# Editing a nanobody against an Actinomycetes histidine kinase

The target was a histidine kinase from Actinomycetes, possibly a single domain of it: MIDELRRLVHGMMPAALLERGLVAATEDLVDRVPIPTDLDVDAAADRLPPAVESTAYFVVAESLANAVKHARASALAVRLGRVDGLLRIEVRDDGVGGARIGGRGLRGMADRVDALGGQLSVDSPLDQGTRIVADVPCGS

The binder was a nanobody (VHH) that began as: QVQLQESGGGLVQAGGSLRLSCAVSGITFSDADMYWYRQAPGKQRELVAIILSGGATIYADSAKGRFTISRDNTKNTVYLQMDNLKPEDTAVYYCNAELDDVQYWGQGTQVTVSS

A model of the two together, with the target as the first chain:
């Protein structure tokens, strides 16, 4: 499962996003996750620059893969919203928390978000789940 | 021998600022990912901020907007600028370096924020 999600991210991301856009591609990711996942997408998260969309897709995919692999979660939530010229990507699980940063794809997320001038945040207190938030400049 | 030496802690009033430093020796600093953690009495250690070898940063929610992690590879030093400090920020702050899947820890520096 985790390897399947990561293969999708690495092998399919550019084509899927180009043809179907960020919202549709995110819906497909959520549909493939074996854990109940709530998806909430702001209507303004449409027609973003391609680099922003590919970064957002990567953040969602890696965060979902981490949740499936590490969290032992019973529920996941994905939020895509647009506030004040930023795209906010949020992925939360209700799992075990205590996430170790190395080897969980956080480097790849941080590097991609940083390249666009964005900011990545992570909260993973023990037994309170993990919350990953990326804020990516996307224009006004 | 790898050494991480934190400094810059102390007592500060709420709303104030402190800048923590961590000088690193014994590893190739420019290749290391650098972390700040903190631990308040009776609480589990928690992440505050990360700066990767390439310069990308990650923050805990509690630090976002108030704390800034930075690094100076010419001085082998990582910094944590802490602004608008609150009593809840009172903790021992630890520097941590990760290189080649090995983690190295400092001894910590106390930050105490009084109301």
């Amino acid at each position: 499962m985790i390897d399947e999600l990561r293969r999708l991210v690495h092998g399919m991301m550019p084509a899927a996003l180009l043809e179907r856009g960020l919202v549709a591609a995110t819906e497909d990711l959520v549909d493939r996750v074996p854990i109940p996942t709530d998806l909430d997408v702001d209507a303004a998260a449409d027609r973003l620059p391609p680099a922003v969309e590919s970064t957002a897709y990567f953040v969602v995919a890696e965060s979902l893969a981490n949740a499936v692999k590490h969290a032992r979660a019973s529920a996941l939530a994905v939020r895509l919203g647009r506030v004040d010229g930023l795209l906010r990507i949020e992925v939360r699980d209700d799992g075990v928390g205590g996430a170790r940063i190395g080897g969980r794809g956080l480097r790849g997320m941080a590097d991609r978000v940083d390249a666009l001038g964005g900011q990545l945040s992570v909260d993973s207190p023990l037994d309170q789940g993990t919350r990953i938030v990326a804020d990516v400049p996307c224009g006004s | 021998q790898v050494q991480l030496q934190e400094s810059g802690g102390g007592l500060v009033q709420a709303g104030g600022s402190l800048r923590l430093s961590c000088a690193v020796s014994g590893i190739t600093f420019s290749d290391a990912d650098m972390y700040w953690y903190r631990q308040a009495p009776g609480k589990q250690r928690e992440l505050v901020a990360i700066i990767l070898s390439g310069g990308a940063t990650i923050y805990a929610d509690s630090a976002k907007g108030r704390f800034t992690i930075s690094r100076d590879n010419t001085k082998n030093t990582v910094y944590l600028q802490m602004d608008n400090l609150k009593p809840e920020d009172t903790a021992v702050y630890y520097c941590n370096a990760e290189l080649d899947d090995v983690q190295y820890w400092g001894q910590g520096t106390q930050v105490t924020v009084s109301s």

Residues are numbered sequentially along each chain, without an antibody numbering scheme. Every structure and binding effect described here was computed, not measured.

The site spanned a helical face (L106, R107, A110, D111, D114), neighbouring strands (including Q119 to D123, R131 and D135) and loops (R100 to G103, L126). At the start, the binder's CDR2 lay across the helix and a strand, with framework residues alongside and D33 of CDR1 paired with target R107. Each step edited the parent sequence, meaning the best design up to that point, and was compared with it.

## 1. S30D/L52F

The S30D/L52F variant was predicted to come out ahead of the starting sequence. Position 30, in CDR1, had no lasting contact as either residue. In CDR2, L52 had rested against target R107, whereas F52 also reached L106 and A110. Elsewhere, binder K64 traded a hydrogen bond with target S121 for contact with Q119, and binder T57 lost its backbone bond to Q119. The ring plausibly covered more nonpolar helix surface, although neither edit was tested alone. Both were carried forward.

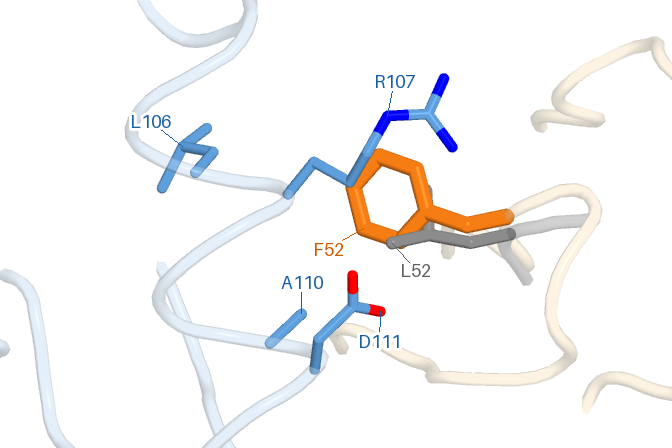
L52F beside target L106, R107, A110 and D111, with the old side chain gray, the new one orange and target residues blue. Each close-up shows one of several predicted models, with close polar atoms joined by dashes; the text counts only contacts that most of the models share.

## 2. T57I

With T57I, the modelled grip on the target loosened. T57, in CDR2, had only grazed target A110 and L120, and I57 grazed just L120. Replacing a hydroxyl with hydrocarbon brought no new packing, but so small a change in contacts hardly explained the loss. Threonine stayed.

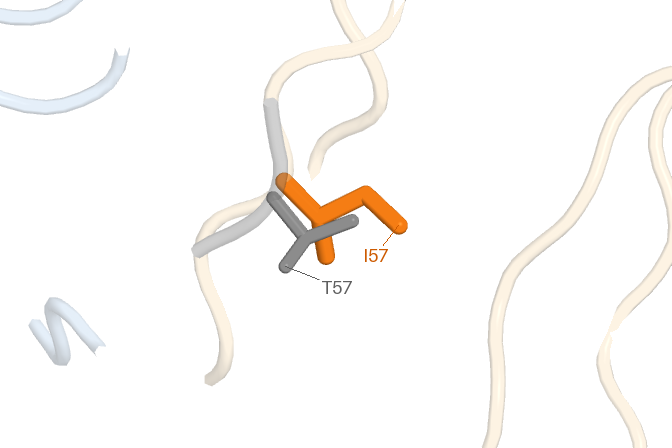
T57I, with no target residue near enough to be drawn.

## 3. F52V/I58M

With F52V/I58M installed, the nanobody was expected to be a far inferior binder. In the parent, F52 had covered target L106, R107 and A110, while I58, also in CDR2, had sat between helix and strand against L106, A110, L120, S121 and V122. The variant could not be placed reliably. Valine has less reach than phenylalanine, and methionine is more flexible than isoleucine, so either could have unsettled this largely nonpolar patch.

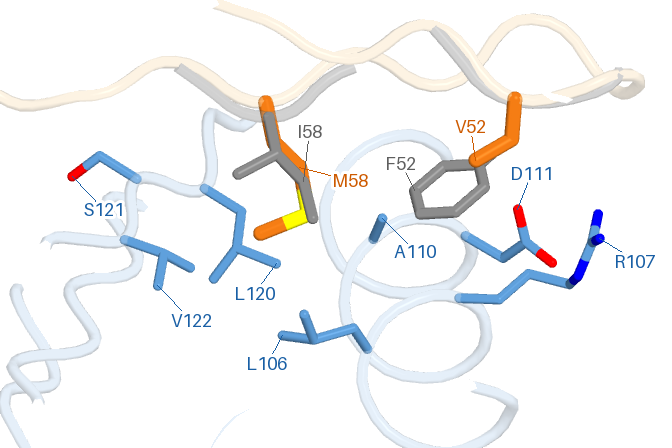
F52V/I58M laid onto the parent's pose, with target L106, R107, A110, L120 and V122 among the residues drawn.

## 4. S53K/I58L

S53K/I58L fell far behind the parent sequence in the prediction. S53, in CDR2, had brushed target R107, and lysine put a positive charge beside that arginine. L58 kept target L106, L120 and V122 but lost A110 and S121. Charge repulsion and a poorer fit from leucine's different branching were both plausible causes.

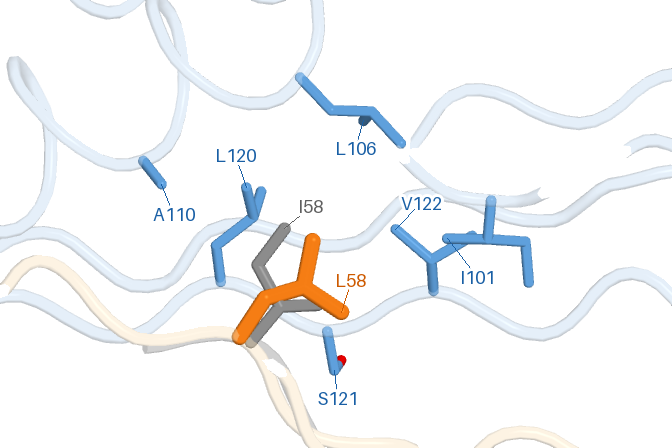
I58L among target I101, L106, A110, L120, S121 and V122.

## 5. A56N

The predicted grip of the A56N variant loosened sharply. A56, in CDR2, had lain against A110 and D114 on the target helix, and with asparagine no trustworthy binding arrangement emerged. This lone edit suggested that there was too little room for an amide side chain.

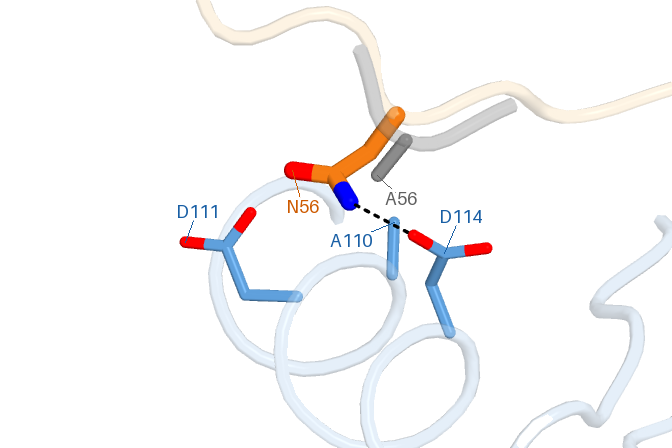
A56N beside target A110, D111 and D114.

## 6. D33Q/I58T

D33Q/I58T made for a much poorer binder, by computation. D33 had formed a salt bridge with target R107, and I58 had filled the space around target L106, L120 and V122. The variant's position was too uncertain to read contacts from. Glutamine removed the complementary charge and threonine brought a smaller, polar group to a hydrophobic spot, so both may have contributed.

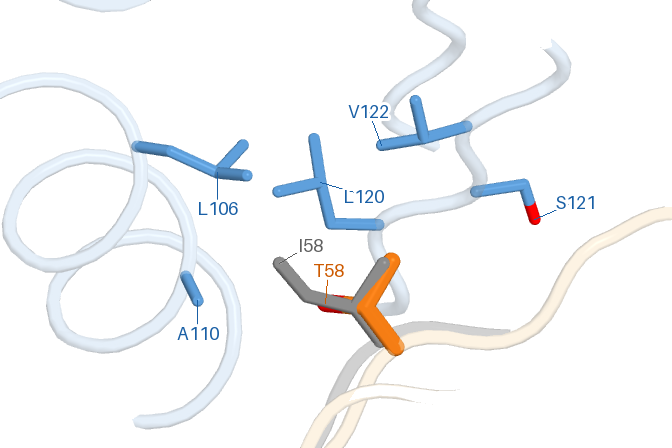
I58T with target L106, A110, L120, S121 and V122.

## 7. F52Y/I58M

F52Y/I58M was predicted to trail the parent sequence by a wide margin. No dependable pose was found to replace the parent's packing of F52 on the helix and I58 between helix and strand. Tyrosine retained an aromatic ring, yet the outcome resembled step 3. That cast suspicion on the shared I58M, without clearing tyrosine's added hydroxyl.

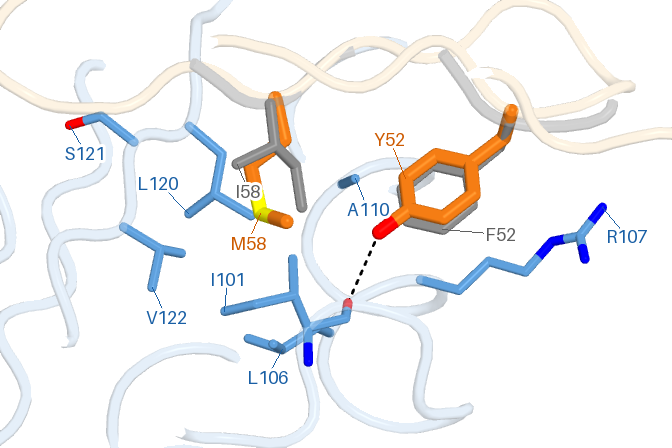
F52Y/I58M near target I101, L106, R107, A110, L120 and V122.

## 8. A56S

With A56S, the modelled grip tightened. Serine kept alanine's contacts with target A110 and D114, and also reached D111 and hydrogen-bonded to it. Next door, binder T57 gained a backbone hydrogen bond to target D114. A hydroxyl was apparently small enough to fit where asparagine had not, while giving the acidic helix surface a donor. A56S joined the parent sequence.

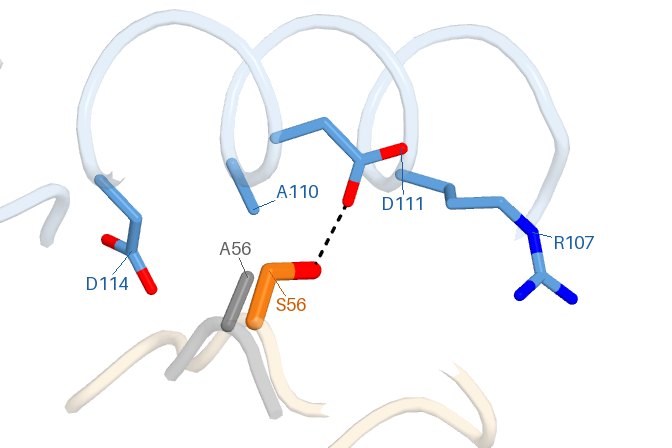
A56S facing target R107, A110, D111 and D114.

## 9. F52K

With F52K installed, the design was expected to be a far weaker binder. F52 had spread over target L106, R107 and A110, whereas the lysine variant found no convincing placement. Losing the broad ring and bringing a positive charge toward R107 probably both counted against it.

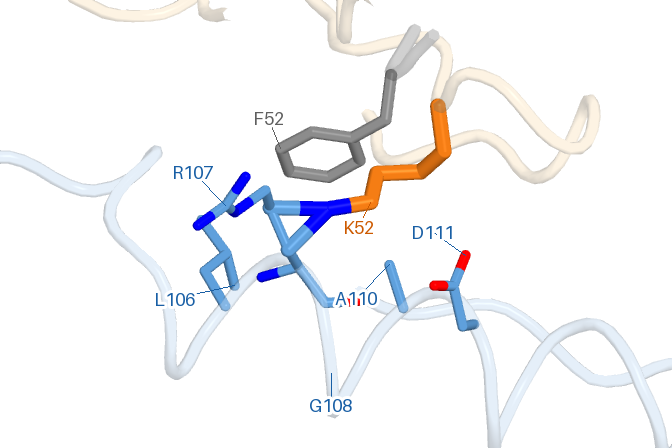
F52K near target L106, R107, G108, A110 and D111.

## 10. D33T

D33T came out behind the parent sequence in the prediction. The salt bridge to target R107 disappeared, and threonine made no stable contact in its place. N96, in the binder's CDR3, also lost a hydrogen bond to target R100. As a single edit, this was the clearest evidence that an acidic residue suited position 33.

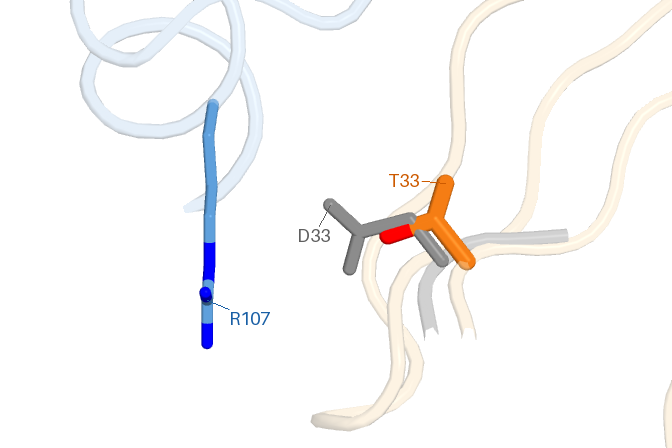
D33T opposite target R107.

## 11. D33K/Y59F

The computed grip of D33K/Y59F slackened greatly. K33 gave up the R107 salt bridge and hydrogen-bonded to the backbone of target G102, bringing its positive charge near R100. Binder Y35 and Y37 lost contacts with R100, and binder Q44 left target L126. In CDR2, F59 preserved tyrosine's contact with target Q119 and its backbone bonds to L120 and V122. The charge reversal was therefore the likelier cause, though it was not isolated.

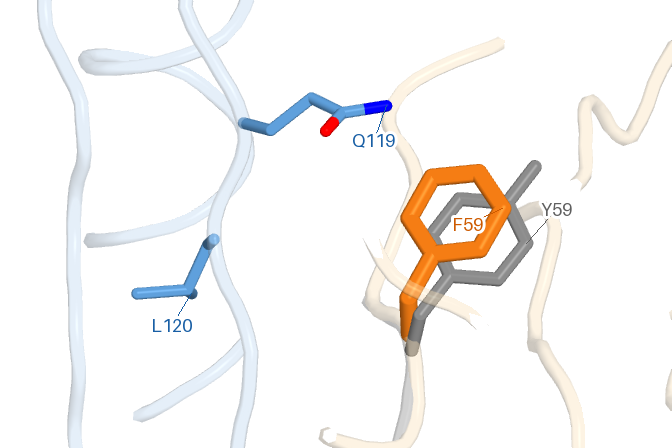
Y59F alongside target Q119 and L120.

## 12. I50M/E98D

With I50M/E98D installed, the nanobody was predicted to be a superior binder. In CDR2, I50 had pressed against target I101, which M50 only skimmed, while binder I58 gained contact with I101. In CDR3, D98 kept the salt bridge that E98 had made with target R100. Binder S53 lost a hydrogen bond to target R107. The shorter acid may have held R100 with less flexibility, but the contacts did not clearly account for the gain. Both edits were carried forward.

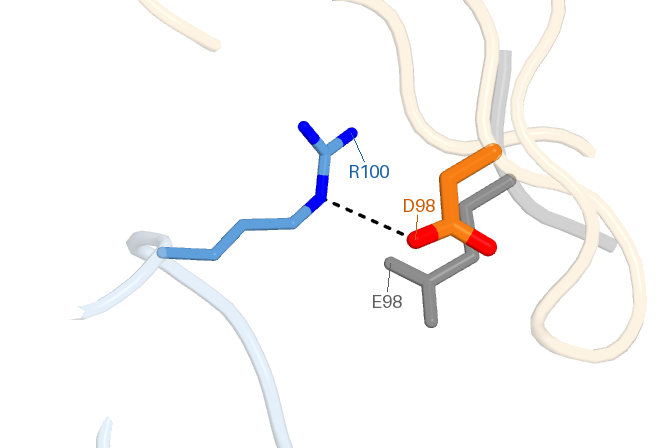
E98D beside target R100.

## 13. Y35R/S56G

Y35R/S56G was computed to land far behind the parent sequence. Y35, in CDR1, had lain against target R100 and hydrogen-bonded to the I101 backbone. R35 kept that bond but set a positive charge beside R100, which lost its hydrogen bonds with binder Y37, N96 and Q103. G56 lost serine's bond to target D111 and retained only faint contact with the helix. Binder M50 gained contact with target I101 and G102, evidently too little to offset disruption in two places.

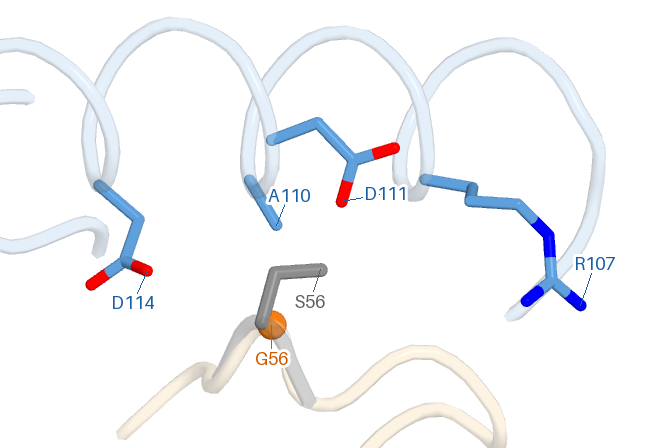
S56G beside target R107, A110, D111 and D114.

## 14. Y35M/N96K

The predicted grip of Y35M/N96K loosened. Methionine reproduced neither tyrosine's contact with target R100 nor its bond to the I101 backbone, and lysine lost asparagine's hydrogen bond to R100. Binder Y37 and Q103 also lost contacts with R100, and I58 left I101, although Q44 gained a bond to the backbone of target L126. The residues around R100 seemed to depend on one another.

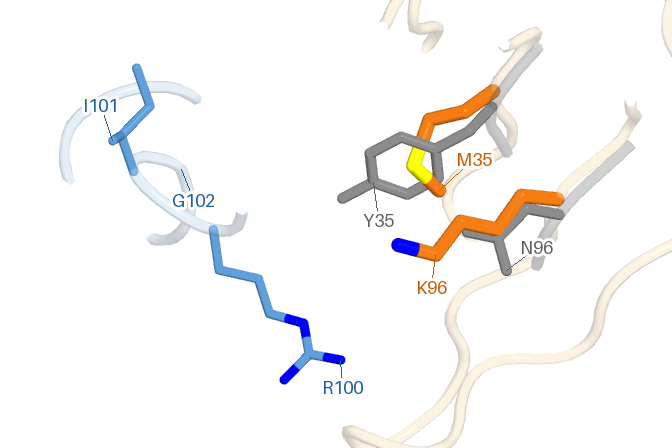
Y35M/N96K near target R100, I101 and G102.

## 15. Y59G/N96Q

Y59G/N96Q was expected to yield a markedly inferior binder. G59 retained the backbone bonds to target L120 and V122 but had no side chain to lay against Q119. Q96, one carbon longer than asparagine, no longer bonded to target R100, and binder Y35 and Y37 lost their hold on that loop. Glycine's flexibility, glutamine's extra length or both could have been responsible.

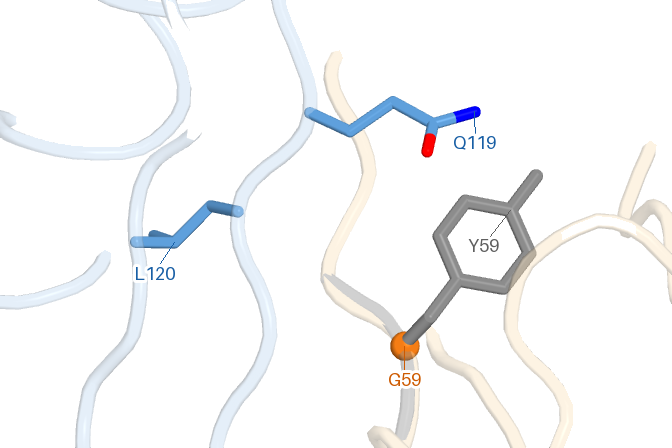
Y59G alongside target Q119 and L120.

## 16. S56R

S56R finished far behind the parent sequence in the prediction. Serine had nestled against target A110, D111 and D114, but the arginine variant had no credible binding position. Although the two aspartates offered complementary charge, arginine was probably too bulky, echoing asparagine in step 5.

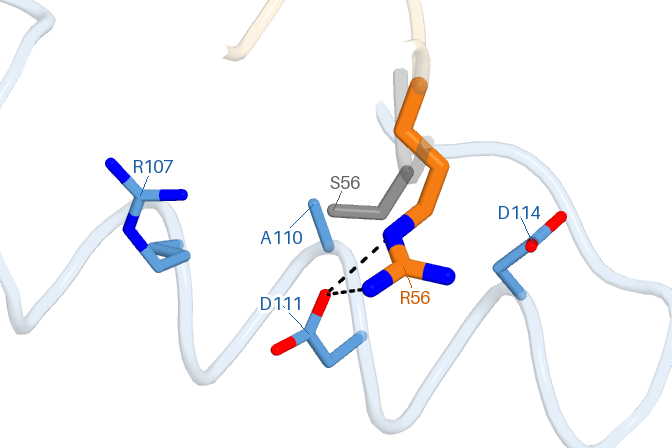
S56R near target R107, A110, D111 and D114.

## The final design and what the target wants

The best design came from step 12 and carried S30D/I50M/L52F/A56S/E98D. It was predicted to bind far better than the start, with a confidently modelled interface.

Its sequence was: QVQLQESGGGLVQAGGSLRLSCAVSGITFDDADMYWYRQAPGKQRELVAMIFSGGSTIYADSAKGRFTISRDNTKNTVYLQMDNLKPEDTAVYYCNADLDDVQYWGQGTQVTVSS

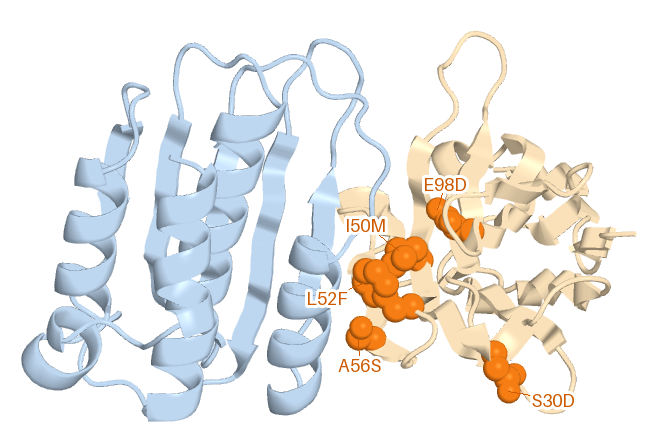
The whole final complex, with the target pale blue, the binder pale orange and side chains that differ from the start as orange spheres.

At the centre, the predictions favored a hydrophobic CDR2 core, with F52 over target L106, R107 and A110, and I58 between helix and strand. Every replacement of I58 fared much worse, although each came with a second edit. Position 56 called for a small side chain, ideally serine bonding to target D111, and threonine was preferred to isoleucine at 57.

Along the strand, binder Y59 paired its backbone with target L120 and V122, while its ring met Q119. Framework D61 and K64 formed salt bridges with target R131 and D135, and L47 touched I101, but these three were never varied.

Around the target's arginines, the predictions favored acidic and hydrogen-bonding partners: D33 for R107, and Y35, Y37, N96, D98 and Q103 for R100. They disfavored added positive charge near either arginine, bulk at position 56, and loss of the aromatic rings at 35 and 52.